Antibody Recognition of a Charged and Aromatic Surface on an L7Ae-Family Protein

The surface considered here sets an antibody a mixed chemical problem. Lysines stand close to glutamates and aspartates on its helices, while a neighboring strand exposes two phenylalanines with an aspartate between them. A binder has to cover the greasy rings and also find partners for charges of both signs. The target is a ribosomal L7Ae/L30e/S12e/Gadd45 family protein from Dielma fastidiosa, and the binder is an antibody Fv with a heavy chain (HC) and a light chain (LC). Every structure and every binding outcome below was computed, not measured, and whether any of these designs really binds is unknown.

Target sequence: MNNKAMGLLGLAARARKVISGEGVLTSIQNGSAKLVLIASDASENTKKKYVDKCTYYNVEFDFVETSAELNQAMGTFNRKVIAVADEGFAKNLHTCLKG

Starting design, HC and LC: VH: QVQLQESGPGLVKPSETLSLTCTVSGGSSSFRSYSWGWIRQPPGKGLEWIGSIIRVVLALYNPSLKSRVTISVDTSKNQFSLKMNSMTAADTAVYYCARHPPIDKFGKVTPNPFYFDYWGQGTLVTVSS VL: QSALTQPPSVSGAPGQRVAISCTGSSANIGRGTYLHWYQQLPRTAPKLLIYGNRNRPSGVPDRFSGSQSGTSASLVITGLQPEDEADYFCQSYEFGDLSVVFGTGTKVTVL

Co-folded model of the target and the binder:
């Protein structure tokens, strides 16, 4: 994740627009998740689960290299998967991760 | 215009390992934004999905082939590769590489991402002594 | 193997309408998955023809149309032309199994 993407994720977290932990799956299912970020160092089963759920519920997803950089950006611990619950932050972050 | 090109040996001996590479060129989009798949077609027969690598991170495999197939990527070369162990005559086929487009929710209703919008020309692999 | 079943062949004269069925199950066609269709001209690679049940990529003529109902899907070719003689494959994705599945294929013959 580049510095711009890290900064945007940190800003989204401070704005309380990031869901982590047990609420992520519910946010995918009910449509409040606008972008789901999955750490590449998550277990194979975790990656398959969230790719399958995001695909089923039509939610955009992307991978970040490590859970460490995810948690550093948000100031959290041991999160492997998170959801961005704001379309504006999600679009901007998605653009940064593409390029 | 994106282009995919398969490369590798056209002849493999029984019990040996097939190794194919797909080189992706001509696109303006990041290689990492797409998912990439391998499909084969025995002469005169239908299409069989071998596997795909999702966003260069997660490999998915046809359960019937999973035990002997590995898909890998080299993002610095815009390449992804297929390795298939223990080849037999039944594995004689044309092998295609192909691209899965990304999900993009921010512009349109999108179908799920597991169709193939661009295909390579295919390469015939014959398994024979 | 989870099959998407297609008729082995259909035929029609130039200008006619032909339909190709693709029959699956609630696990592939009927439950939040989409049907995609490919055209394979003789000795060529498959080409995407229809995606997401009914969407045409740029360059595909509007005489090709797709639909889905229940556990079945259909590709319709109107105004059949000699260059439409090809093999046609449907394709879906099976959620849970994370598997891509192709149909058995249909040869279209133009009389």

Numbering runs sequentially along each chain. In the starting model, HC R55 formed salt bridges with the target's E60 and D62, HC L58 lay against K47, K48 and V51, and HC F106 covered K34, E60, A90, K91 and H94. On the other side, LC F95 met D52, T55 and Y56, and the backbone of LC G96 hydrogen-bonded to D52.

Trial 1 combined three HC mutations: S to P at position 30, V to D at position 57 and L to H at position 58. Here is the takeaway: binding was predicted to deteriorate sharply, and the starting design remained the current lead. V57 in CDR-H2 had rested on the target's S40 and F63, and L58 on K47, K48 and V51; S30 in CDR-H1 had only grazed K98. The variant could not be placed reliably, so its contacts are unknown. Polar D and H probably suit these apolar contacts less well than V and L, though P30 may share the blame.

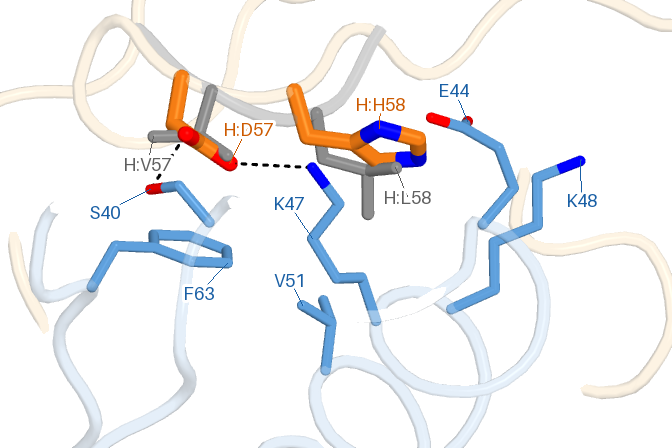
HC L58H and V57D near target residues S40, E44, K47, K48, V51 and F63, with old side chains gray, new ones orange and the target's residues blue. Dashes in these pictures mark polar contacts in a single prediction; the discussion ignores those that don't recur across predictions.

Trial 2 paired D to S at position 104 with K to R at position 105, both in CDR-H3 of HC. Predicted binding with these mutations held steady, and the lead was unchanged. D104 and K105 had each brushed the target's E60. S104 stayed at that margin, also near N58, while R105 moved onto H94. HC I103 lost its packing on E60 as R55 gained packing on F61, an exchange that may have evened out.

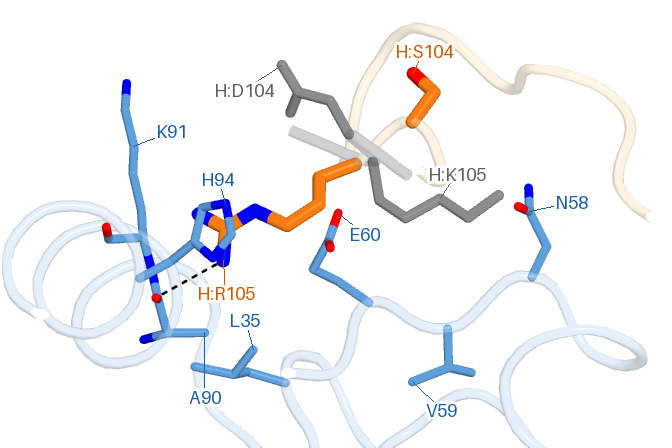
HC K105R and D104S, with target residues N58, V59, E60, K91 and H94 among those drawn.

Trial 3 joined R to K at position 55 in CDR-H2 with P to V at position 102 in CDR-H3, both in HC. With both made, recognition of the target was predicted to improve, and the pair was carried forward as the new current lead. K55 gave up the modelled salt bridges to E60 and D62 but kept its hydrogen bond to the backbone of F61 and its packing on F63, adding packing on F61. P102 had no lasting contact, and V102 merely neared K98. These contacts do not explain the gain, nor can it be assigned to either mutation.

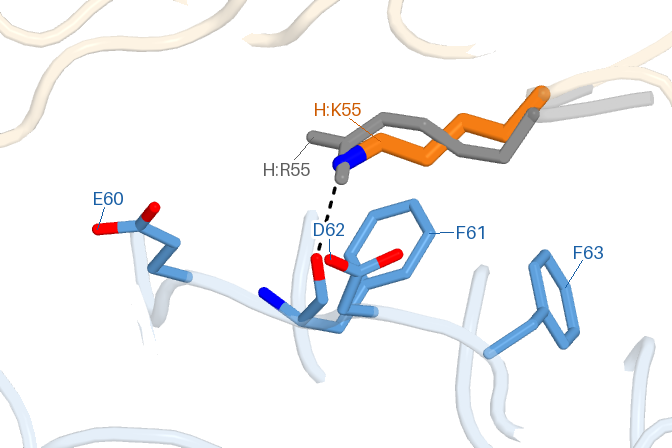
HC R55K beside target residues E60, F61, D62 and F63.

Trial 4 brought together L to I at position 58 of HC and, in LC, Y to S at position 34 and G to T at position 96. Benchmarked against the current lead, this variant ranked far lower for predicted binding and was not kept. I58 still covered K47 and K48 but lost V51. S34 in CDR-L1 lost Y34's hydrogen bond to the target's N58, and T96 in CDR-L3 lost the backbone hydrogen bond to D52. LC Y93 also released D52, although HC K55 gained a salt bridge with E60. The lost polar contacts on the LC side probably mattered, but no single mutation can be blamed.

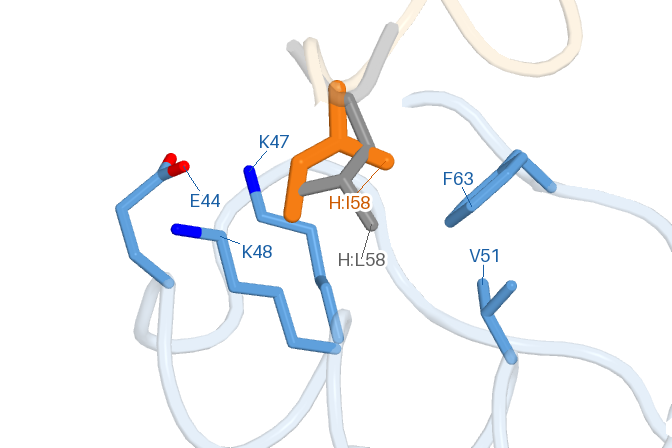
HC L58I with target residues E44, K47, K48, V51 and F63.

Trial 5 changed two neighbors in CDR-H3 of HC: P to M at position 111 and N to V at position 112. The takeaway is that binding was expected to hold steady, so the lead stood. M111 settled on the target's N58 and V59, where P111 had only skimmed N58. V112, in turn, lost N112's packing on T55. One contact gained for one lost may account for the level result.

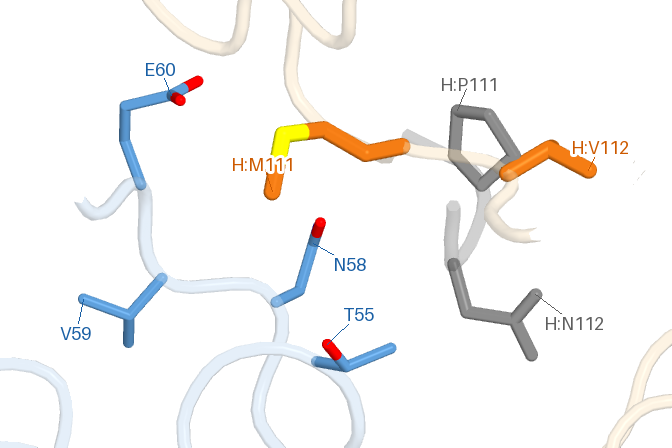
HC P111M and N112V near target residues T55, N58, V59 and E60.

Trial 6 set F to Y at position 114 of HC alongside G to Y at position 96 of LC. Predicted binding with this pair worsened greatly, and the lead was retained. Y114 in CDR-H3 kept its packing on the target's T55 and added a hydrogen bond there. Y96 lost the backbone hydrogen bond to D52; nearby, LC Y93 also let go of D52, LC F95 left T55, and LC L98 shifted from K48 to V51. A bulky side chain in place of G96 may have disturbed this loop, though the part played by Y114 was not isolated.

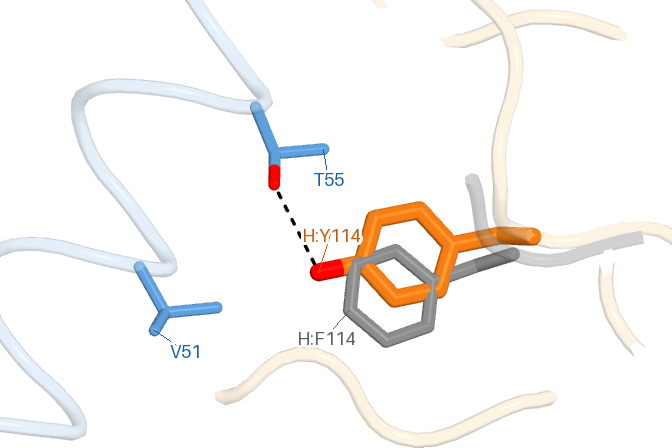
HC F114Y beside target residues V51 and T55.

Trial 7 carried S to P at position 33 and P to N at position 113 in HC, plus F to Y at position 95 in LC. With all three made, recognition was predicted to continue essentially unaltered, and the lead did not change. Y95 stayed on the target's Y56, exchanged T55 for D52 and hydrogen-bonded to K53. S33 and P113 had made only marginal contacts, with K98 and T55, and their replacements made none that lasted. Tyrosine probably serves at position 95 because it remains aromatic.

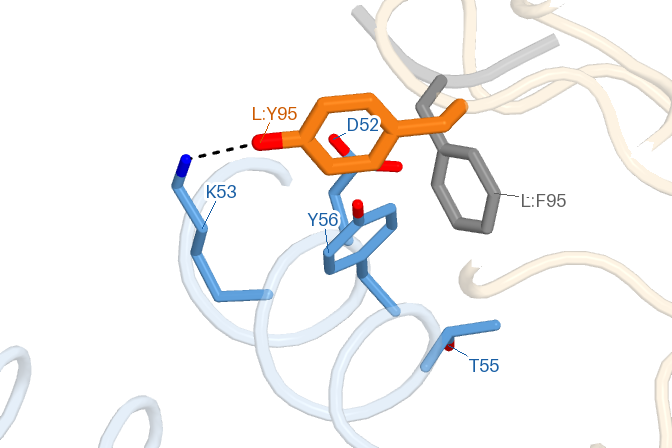
LC F95Y with target residues D52, K53, T55 and Y56.

Trial 8 comprised N to M at position 112 and P to Y at position 113 in HC, with G to L at position 32 in LC. Against the current lead, the variant ranked about equally for predicted binding and was not adopted. Y113 gained hydrogen bonds to the target's E60 and the backbone of F61, and packed on both residues. M112 gave up T55, LC F95 did likewise, and L32 in CDR-L1 found no stable partner. The new contacts may simply have offset those lost.

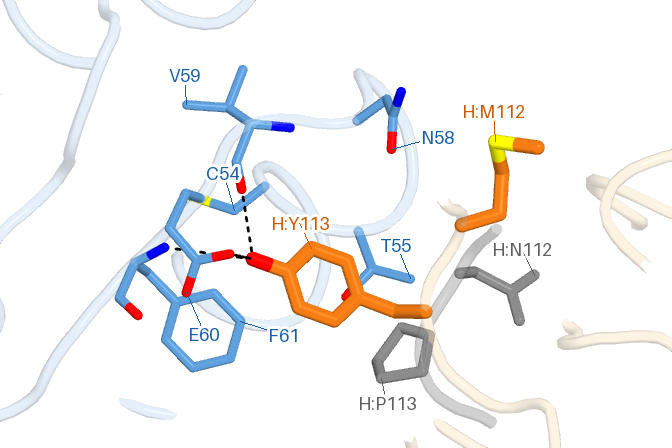
HC P113Y and N112M near target residues T55, N58, E60 and F61.

Trial 9 combined K to L at position 55 and L to W at position 58 in HC with L to I at position 98 in LC. The takeaway here: binding was predicted to deteriorate, and the lead remained. W58 kept every contact of L58 and added E44 and F63, while I98 still covered K48 and D52. L55 packed on F61, D62 and F63 but lost K55's hydrogen bond to the F61 backbone. Leucine also brings no positive charge to acidic D62, a likely weakness, though the three mutations were not separated.

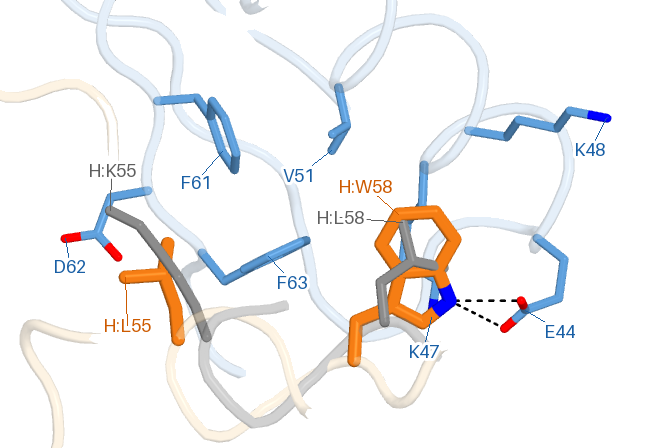
HC L58W and K55L among target residues E44, K47, K48, V51, F61, D62 and F63.

Trial 10 placed K at position 114 of HC and R at position 95 of LC, each in place of F. Predicted binding with the two mutations worsened, and neither was kept. K114 still packed on the target's T55, whereas R95 held Y56 but lost T55. LC Y93 lost its hydrogen bond to D52, and LC L98 moved from K48 to V51. Replacing aromatic rings with charged chains was probably unfavorable, but which replacement cost more is unknown.

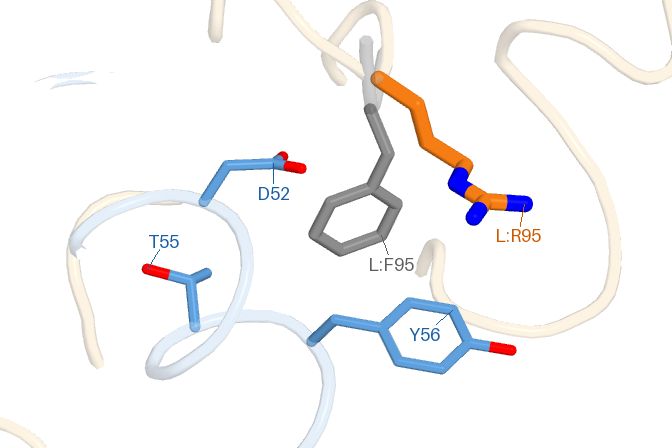
LC F95R beside target residues D52, T55 and Y56.

Trial 11 united L to G at position 58 of HC with G to A at position 32 and G to R at position 96 of LC. With these made, recognition was predicted to deteriorate severely, leaving the lead in place. No trustworthy placement emerged, so the new contacts cannot be read. Glycine has no side chain to replace L58 over the target's K47, K48 and V51, which may be part of the cause; R96 and A32 remain possible contributors.

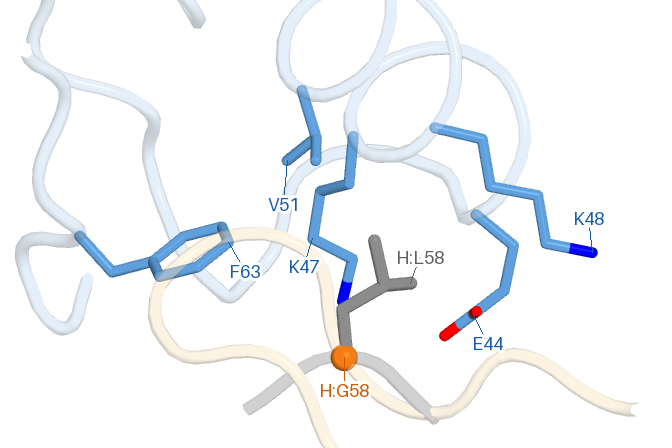
HC L58G, laid onto the earlier design's pose, with target residues E44, K47, K48, V51 and F63.

Trial 12 took K to R at position 55 of HC together with G to P at position 32 of LC. Benchmarked against the current lead, the variant ranked about equally for predicted binding, so the lead kept K55 and G32. R55 regained salt bridges with the target's E60 and D62 while preserving its contacts with F61 and F63. P32 packed on Y56, but LC Y93 lost its hydrogen bond to D52. Both K and R supply positive charge near the acids, which may be why either is tolerated.

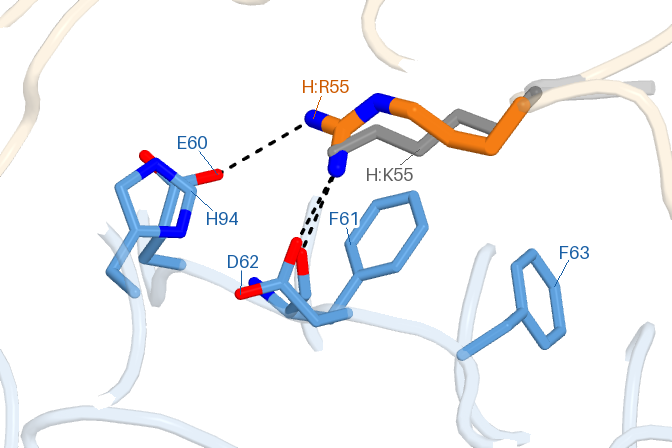
HC K55R near target residues E60, F61, D62 and F63.

Trial 13 grouped K to G at position 108 of HC with G to L at position 32 and Y to L at position 93 of LC. The takeaway: binding was predicted to improve, and all three mutations entered the new current lead. L32 packed on the target's Y56, which G32 had scarcely reached. L93 lost Y93's hydrogen bond to D52 and most of its contact with T55, while position 108 touched nothing before or after. HC I103 gained N58 and V59, and HC D104 a hydrogen bond to H94. Apolar L32 against an aromatic ring is a plausible contributor, but the gain belongs to the group.

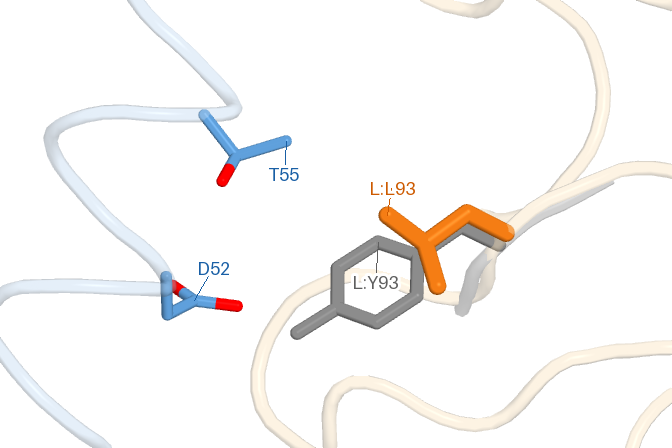
LC Y93L with target residues D52 and T55.

Trial 14 mutated K to Q at position 55 of HC, and L to F at position 32 and F to Y at position 95 of LC. Predicted binding with this set worsened, and the lead was unchanged. Q55 still packed on the target's F63 but lost the salt bridge with D62, as expected for a neutral side chain. F32 hardly met Y56, while Y95 kept T55 and Y56. HC I103 also lost N58 and V59, and HC D104 its salt bridge with K98, so the decline has several possible sources.

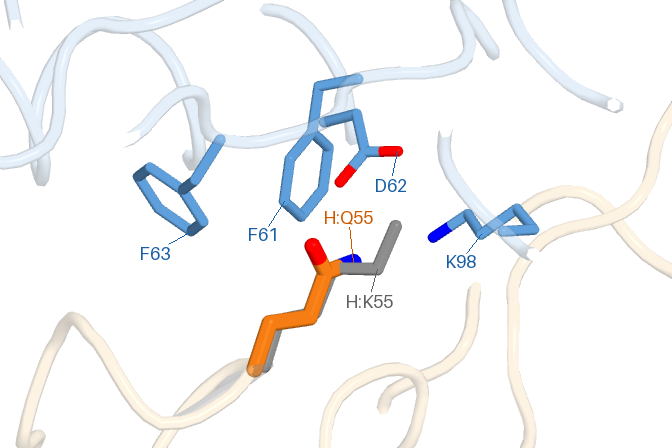
HC K55Q near target residues F61, D62, F63 and K98.

Trial 15 altered CDR-L1 of LC twice: N to Y at position 28 and R to K at position 31. With both made, recognition was predicted to continue unaltered, and neither was adopted. Neither position had a stable target contact before or after, which fits the level result. The only notable loss was HC I103's packing on V59.

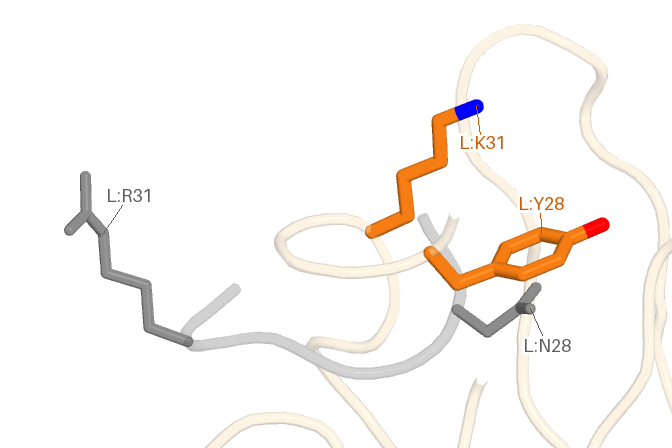
LC R31K and N28Y, with the old binder laid onto the new pose and no target residue close enough to be drawn.

Trial 16 kept to the same LC loop, with R to K at position 31 and Y to H at position 34. Compared with the current lead, the variant ranked about equally for predicted binding, and the lead stood. In this lead Y34 no longer held the target's N58, so neither position had a lasting contact to lose.

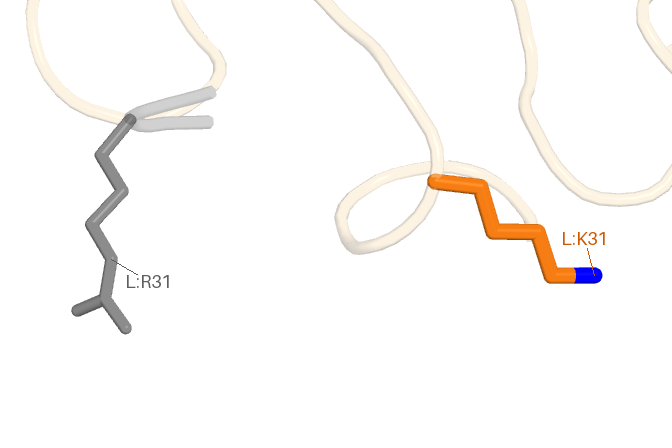
LC R31K, with the old binder laid onto the new pose and no target residue close enough to be drawn.

Trial 17 matched G to S at position 107 of HC with N to Y at position 28 of LC. The takeaway is that binding was expected to hold steady, and the lead was not replaced. G107 in CDR-H3 had only skimmed the target's H94, and S107 lost even that; position 28 again made no stable contact. Both sites appear to lie at the margin of the interface.

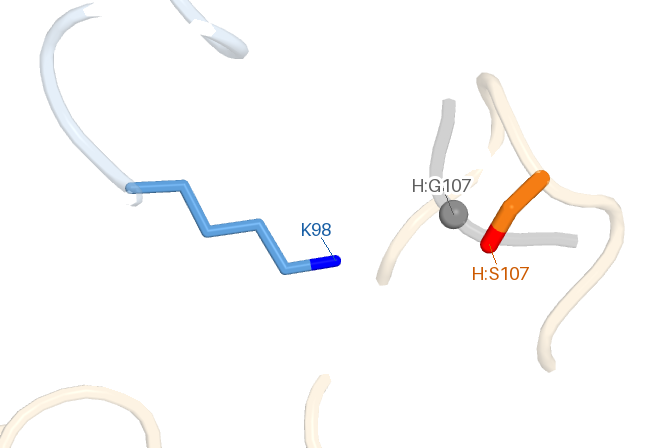
HC G107S beside target residue K98.

The design from trial 13 was therefore the overall best, and it was predicted to bind better than the starting design. It carries R55K, P102V and K108G in HC, and G32L and Y93L in LC.

Final design, HC and LC: VH: QVQLQESGPGLVKPSETLSLTCTVSGGSSSFRSYSWGWIRQPPGKGLEWIGSIIKVVLALYNPSLKSRVTISVDTSKNQFSLKMNSMTAADTAVYYCARHPVIDKFGGVTPNPFYFDYWGQGTLVTVSS VL: QSALTQPPSVSGAPGQRVAISCTGSSANIGRLTYLHWYQQLPRTAPKLLIYGNRNRPSGVPDRFSGSQSGTSASLVITGLQPEDEADYFCQSLEFGDLSVVFGTGTKVTVL

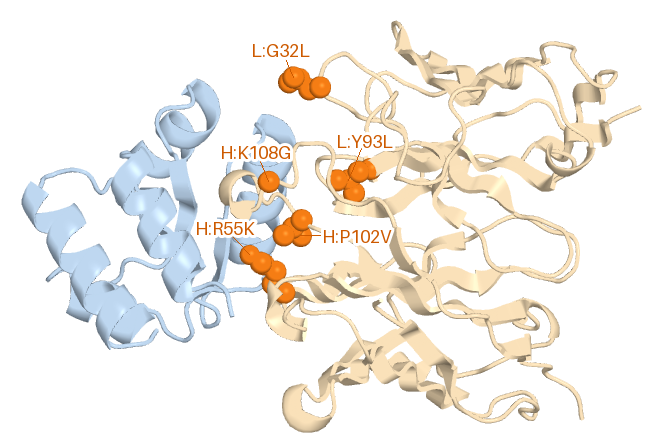
The whole final complex, with the target pale blue, the binder pale orange and the side chains that differ from the start shown as orange spheres.

What the predictions favor is a binder that answers each part of this surface in kind. At HC position 55, beside D62 and the two phenylalanines, they favor a long, positively charged side chain: K and R ranked alike in trial 12, while the sets containing L or Q ranked lower. At HC position 58, over K47, K48 and V51, leucine remains the safest choice. Every set that replaced it did worse, even with W adding contacts, though none tested the position alone.

On the LC side, G96 deserves the most caution. T, Y and R each appeared in a set that fell far behind, and its backbone hydrogen bond to D52 was lost wherever the pose could be read. Position 95 favors an aromatic residue facing T55 and Y56; F is the safe choice, Y was tolerated in one set, and R is best avoided. An apolar L at position 32 can cover Y56, but its benefit appeared only in company. At HC position 114, F is prudent, since the sets with Y and K both declined.

HC I103, D104 and F106 complete the modelled interface, F106 lying over E60, A90, K91 and H94. Elsewhere, changes at HC 107, 111, 112 and 113 and at LC 28 and 31 made little predicted difference. New contacts there, even hydrogen bonds, did not ensure a better design.